The starting design is a 120-residue nanobody with no reliably predicted way of sitting on its target, a DinB family protein from Bacteroidota. Every structure and binding outcome here is computed, and nothing was measured.

Target: MKQLTTPIASLLSQILQLLEQLTDKEYSNKIALLSDATIGQHIRHIIEFYLELNTGYASGIINYDKRKRDHSIEVDRTCAINKLQQLIAELEKENISLILETDYSTIDSTAELIKTDYMRELAYNLEHTVHHMALIRVGIYMFNRLELPKDFGVAISTIKYRSTCAQ

Starting nanobody: QVQLQESGGGLVQPGGSLRLSCAASGSISSILLMGWYRQTPGNQRELVATITSSGGAVYADSLKGRFTISRENAENTVYLQMNSLKPEDTAIYYCKYLTLGGSGPVVSYWGQGTQVTVSS

Backbone model:
Amino acid sequence: MKQLTTPIASLLSQILQLLEQLTDKEYSNKIALLSDATIGQHIRHIIEFYLELNTGYASGIINYDKRKRDHSIEVDRTCAINKLQQLIAELEKENISLILETDYSTIDSTAELIKTDYMRELAYNLEHTVHHMALIRVGIYMFNRLELPKDFGVAISTIKYRSTCAQ
Amino acid sequence: QVQLQESGGGLVQPGGSLRLSCAASGSISSILLMGWYRQTPGNQRELVATITSSGGAVYADSLKGRFTISRENAENTVYLQMNSLKPEDTAIYYCKYLTLGGSGPVVSYWGQGTQVTVSS
């Protein structure tokens, strides 16, 4: 469990610290290099995926495509901070079996049910978080006011794991 | 090495109040969050409240309005004021500090726990 929860907590804490340094305007500014996306939109995507995982932990079923959308997360920096704080605080849970419902929509729109568990969904969300943090880094670079840590968006345990596997 | 110690637990009648505190022995730098959790036998630890270094507090929905988390930054101490206590609040209460270790990894510290018993 801690092999995944520690790097995730580190990434979410990096985001939390970034949000405390941003202004409300910077959070909601459209960024041309990100196809007019905002920092807030990337943050919302990260947060909502973890929120869907938490809801699915209670119900037994996860569907990221049908996740609850809450636009206040992308426009209200304090809302995002509060959600991140709660996510970090509740991250460590017992590993339980879950069902991932995916909408591999074809002509008949049949959903696929995939057996998974909490740890496997944490691993997916770790990679999803890293992806969005790379895009956030591009957006922060354009502000030219903040300097991000060298390792922003990089989980040390994930780097070591990937390096071992590539050899 | 950092160790956390809770205090202020004990036996209280329903409707009563308790104030928990958590102190660290040793040097802690770069504290990101402090929080309180509780655990009943046979269950996972559940969140009670957290507070950031800037004072932002988050509470579990079921406890909103009865419990207040606060911190003393100069002493790196976190408090939990528990009011209108009910028998279902009976649990071991743990503090947790989440810190940014030196050059990167997040480190969490748990206290040893303090028993709160609400009974007539």

Numbering runs sequentially along each chain rather than by an antibody scheme. All mutations are in the nanobody, and each candidate is compared with the working design, the best so far.

All told, the candidate with threonine in place of Leu33 (CDR1) and tyrosine in place of Leu98 (CDR3) is predicted to bind more weakly. Both mutations add a hydroxyl, but neither design docks convincingly, so contacts cannot explain the drop.

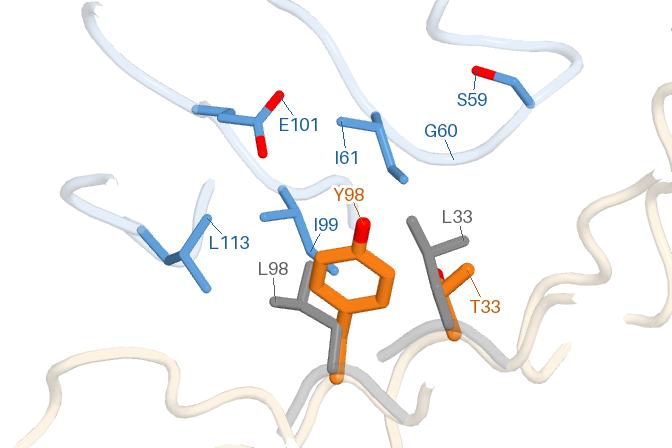
Leu33 to threonine and Leu98 to tyrosine near target Ile61, Ile99 and Leu113, with the old binder overlaid on the new pose (old side chains gray, new orange, target blue). Here and below, any dashes link polar atoms that lie close in one sampled model; only those that persist from model to model count as bonds in the text.

A candidate with serine in place of Gly56 and glutamine in place of Val58, both in CDR2, is predicted to bind less avidly. The loop becomes more polar, and its placement stays uncertain.

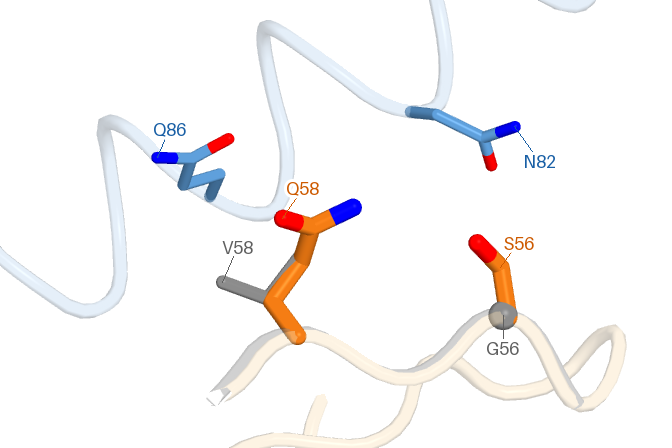
Gly56 to serine and Val58 to glutamine near target Asn82 and Gln86, with the old binder overlaid.

Introduced together, arginine in place of Val58 and serine in place of Gly104 (CDR3) compromise the predicted affinity. Again, there is no dependable pose to interpret.

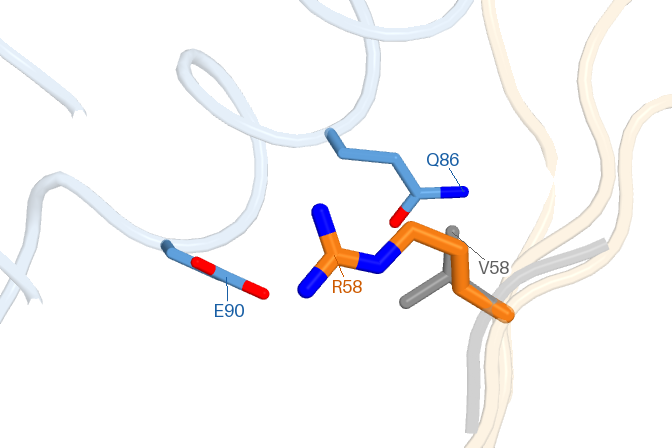
Val58 to arginine near target Gln86 and Glu90, with the old binder overlaid.

Serine in place of both Val58 and Gly102 (CDR3) is expected to weaken the complex, which remains poorly defined. Polar replacements at 58 have fared badly so far, though always alongside another mutation. The starting sequence remains the working design.

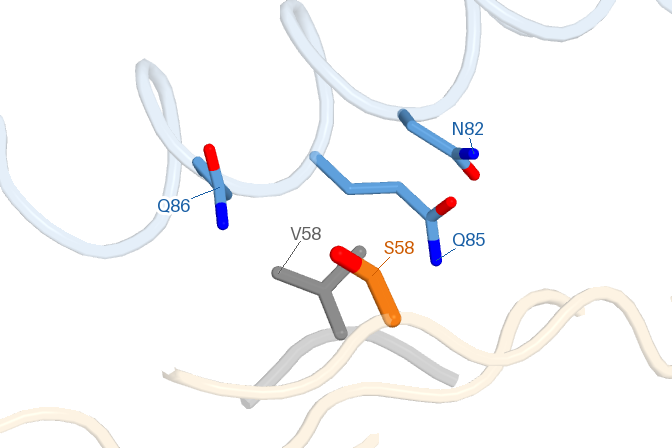
Val58 to serine near target Asn82, Gln85 and Gln86.

Now, with arginine in place of Ser54 (CDR2) and phenylalanine in place of Leu98, predicted binding gets better, and a definite pose appears. Arg54 lies against target Glu20, where its positive charge should suit, although no salt bridge is seen. Phe98 rests on target Ile88 and Ala89, a natural nonpolar seat for a ring. Either mutation could be responsible, and both are carried forward.

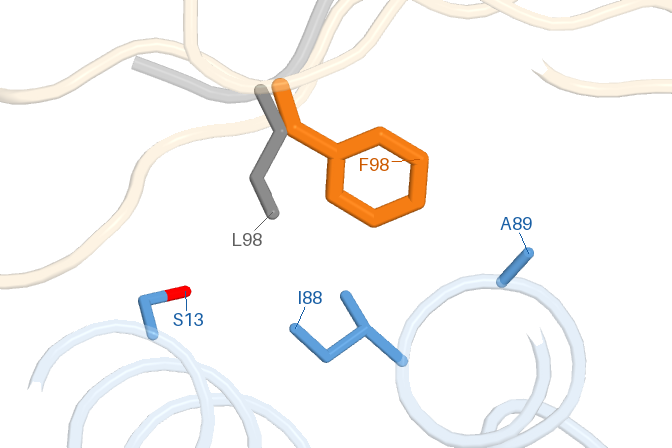
Leu98 to phenylalanine near target Ser13, Ile88 and Ala89.

The model suggests that methionine in place of Leu100 and alanine in place of Pro105, both in CDR3, leave affinity higher. Leu100 only grazes target Gln17, whereas flexible Met100 settles against Ser13 and Gln17. Ala105 gives up proline's contact with target Thr6 and just brushes Ser10. The backbone hydrogen bond to Ser10 moves from binder Val106 to Gly104, suggesting that the loop reseats itself. Both mutations stay.

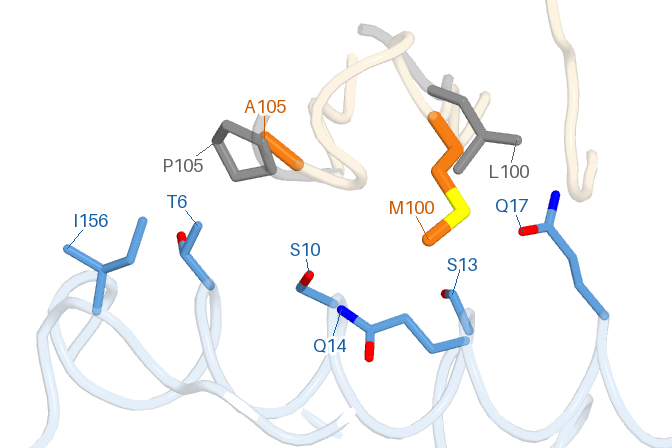
Leu100 to methionine and Pro105 to alanine near target Thr6, Ser10, Ser13 and Gln17.

All told, phenylalanine in place of Leu32 (CDR1) gives stronger predicted binding. Leucine contacts target Ser13, while the ring reaches Leu16 as well, plausibly burying more nonpolar surface. With no other mutation involved, Phe32 earns the credit and joins the working design.

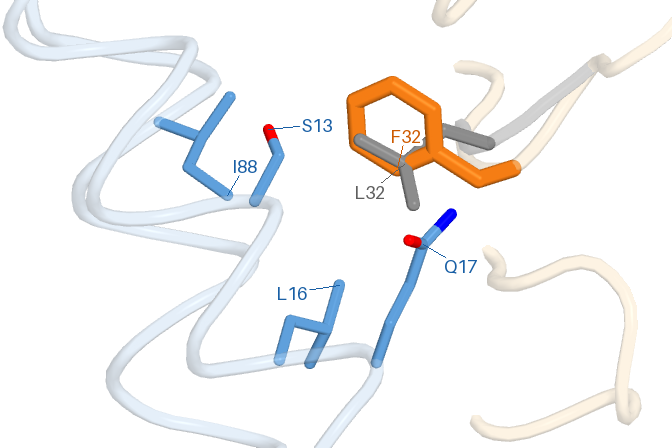
Leu32 to phenylalanine near target Ser13, Leu16, Gln17 and Ile88.

The candidate with leucine in place of Ile28 (CDR1) is expected to bind about as well as the working design. Neither isomer makes lasting contact with the target, and Ile28 stays.

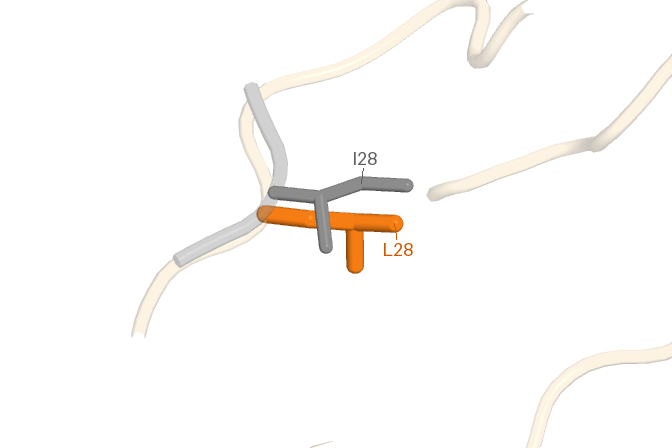
Ile28 to leucine, with no target residue close enough to draw.

Introduced alone, glycine in place of Ser103 (CDR3) conserves the predicted affinity. Neither residue consistently meets the target, and binder Met100 loses a contact with target Gln14 at no apparent cost. The mutation is set aside.

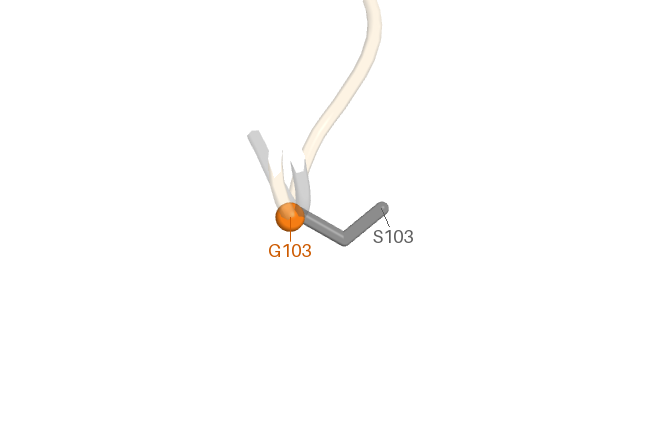
Ser103 to glycine, with no target residue close enough to draw.

Proline in place of Gly56 with asparagine in place of Gly104 is expected to leave the complex about as strong. Their backbone hydrogen bonds, to target Gln85 and Ser10 respectively, both survive, which may explain the tolerance. Asn104 adds contact with target Gln14, but the pair brings no net gain and is dropped.

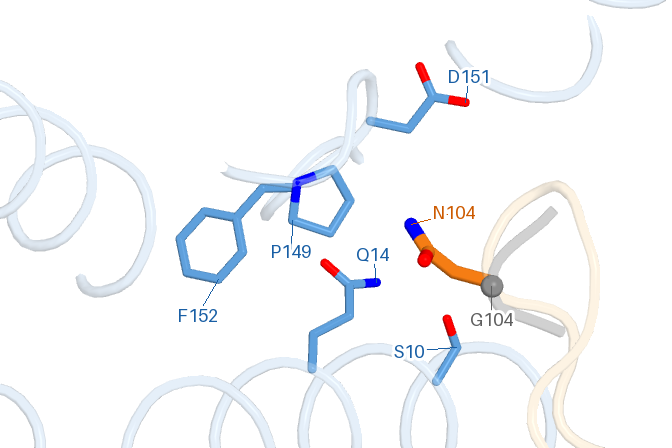
Gly104 to asparagine near target Ser10, Gln14 and Phe152.

Now, with lysine in place of Ile51 (CDR2), predicted binding gets worse. Either residue only skims target Gln85, but binder Val58 loses contact with target Gln86, and Met100 with Gln14. This isoleucine usually points into a nanobody's core, so a charge here may disturb the loop's support. Ile51 stays.

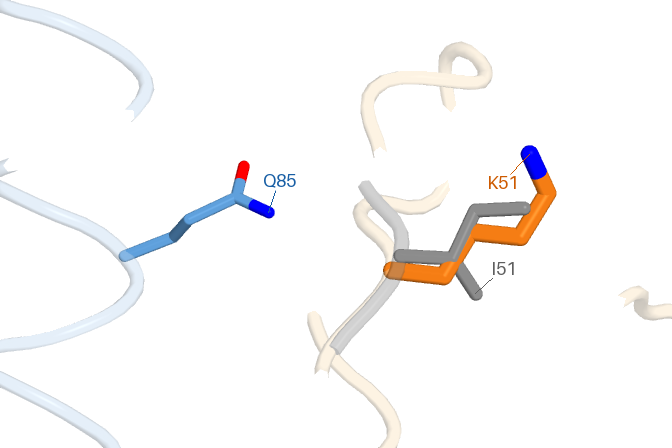
Ile51 to lysine near target Gln85.

The model suggests that tryptophan in place of Phe32 and proline in place of Val106 (CDR3) leave affinity far lower. The larger ring keeps target Ser13 but trades Leu16 for Ile88, while Pro106 loses valine's hold on target Ala9 and Ser10. Binder Leu33, Val58 and Met100 also lose contacts with target Ile88, Gln86 and Ser13, respectively. Crowding at 32, a kinked CDR3 or both could be responsible, and neither mutation is kept.

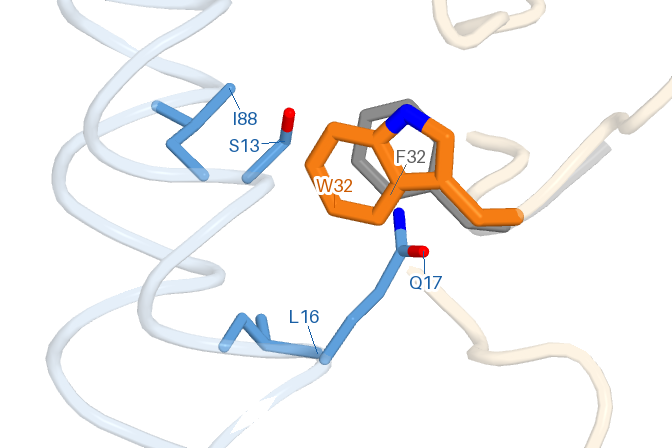
Phe32 to tryptophan near target Ser13, Leu16, Gln17 and Ile88.

All told, the candidate with alanine in place of Val58 and isoleucine in place of Met100 is predicted to bind more strongly. Ala58 retains valine's contacts with target Asn82, Gln85 and Gln86. Ile100 only brushes target Ser13 and Gln17, where methionine lies against both and Gln14. Binder Phe98 meanwhile regains contact with target Ala89. Shorter side chains may let the surfaces settle closer, though the contacts do not establish this. Both mutations are carried forward.

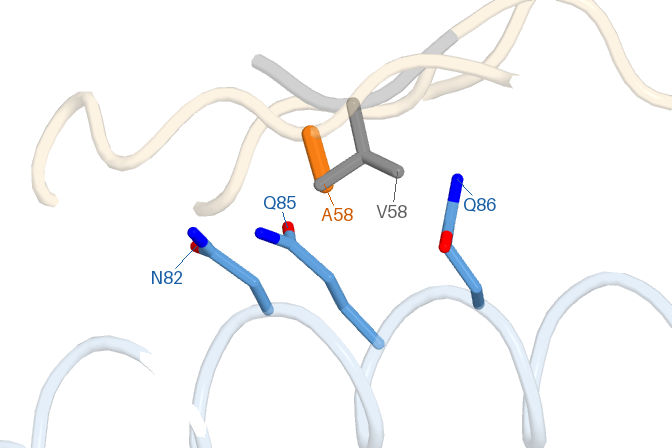
Val58 to alanine near target Asn82, Gln85 and Gln86.

A candidate with arginine in place of Phe32 and glycine in place of Ser103 is predicted to bind far less avidly, and it no longer docks convincingly. Ser103 makes only glancing contact with target Ile159, and glycine there was harmless earlier. The likelier cause is Arg32, which puts a charge where the ring covers target Ser13 and Leu16. The working design stands.

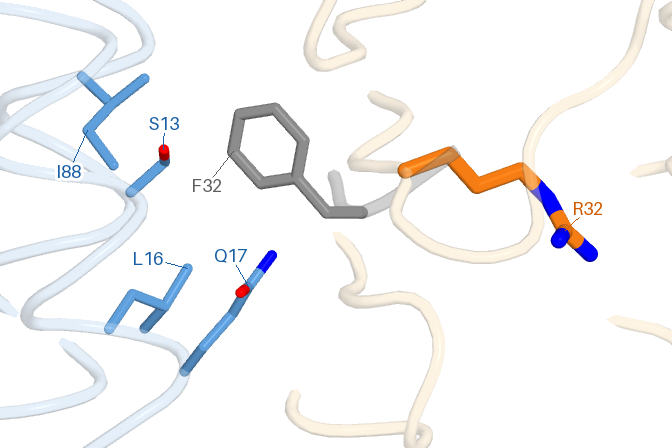
Phe32 to arginine near target Ser13, Leu16, Gln17 and Ile88, with the variant laid onto the earlier pose.

Introduced together, serine in place of Gly56 and glycine in place of Ser103 improve the predicted affinity. Position 56 keeps its backbone hydrogen bond to target Gln85, and 103 still just grazes Ile159. New hydrogen bonds join the backbone of binder Ile51 to target Gln85, and framework Gln44 to target Glu94. Ser56 may steady CDR2, but it is never tested alone, and it earlier belonged to a losing pair in an undocked background. Both mutations are kept.

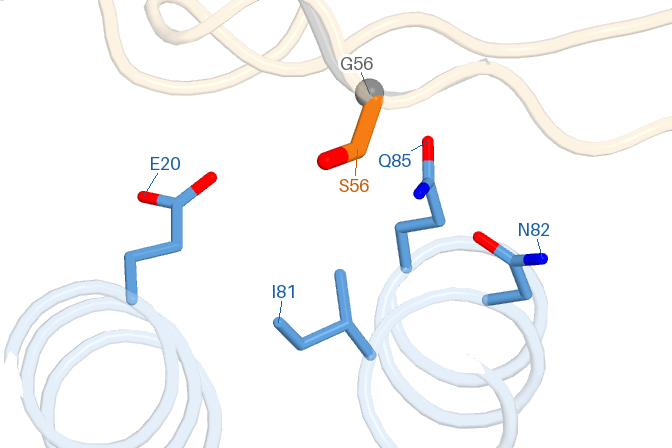
Gly56 to serine near target Glu20, Ile81, Asn82 and Gln85.

That candidate is the best overall, with a confidently modelled interface and far better predicted binding than the start. It carries Phe32, Arg54, Ser56, Ala58, Phe98, Ile100, Gly103 and Ala105.

Final nanobody: QVQLQESGGGLVQPGGSLRLSCAASGSISSIFLMGWYRQTPGNQRELVATITSRGSAAYADSLKGRFTISRENAENTVYLQMNSLKPEDTAIYYCKYFTIGGGGAVVSYWGQGTQVTVSS

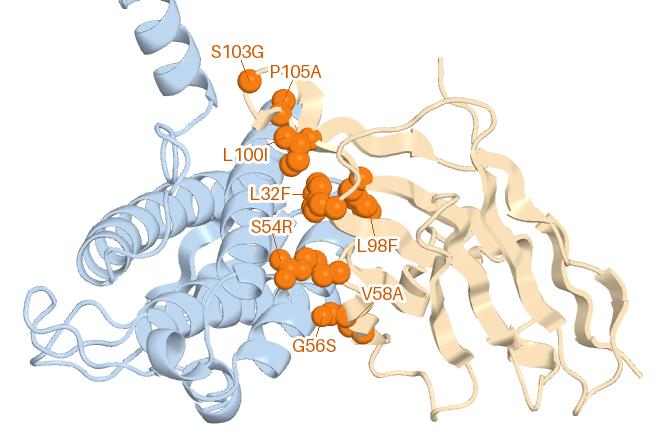
The final complex, with the target pale blue, the binder pale orange and side chains that differ from the start as orange spheres.

For this target, the predictions favor nonpolar cover for the helical patch around Leu16, Ile88 and Ala89, supplied by binder Phe32, Leu33 and Phe98. Phenylalanine at 32 has the clearest individual support.

Around that patch, they favor polar partners. Target Gln85 hydrogen-bonds with binder Thr50 and the backbones of Ile51 and Ser56, with small Ala58 alongside. Target Glu20 takes a hydrogen bond from binder Thr52 and contact from Arg54. Binder Lys96 forms a salt bridge with target Glu92, while framework Tyr37 and Gln44 hydrogen-bond to the target's Ala89 backbone and Glu94, and Leu47 rests on target Gln86, Ala89 and Glu90. In CDR3, the Gly104 backbone bonds to target Ser10, and Val106 covers target Ala9.

The predictions argue against lysine at binder position 51, arginine at 32, and tryptophan at 32 combined with proline at 106. More tentatively, they also disfavor polar side chains at 58.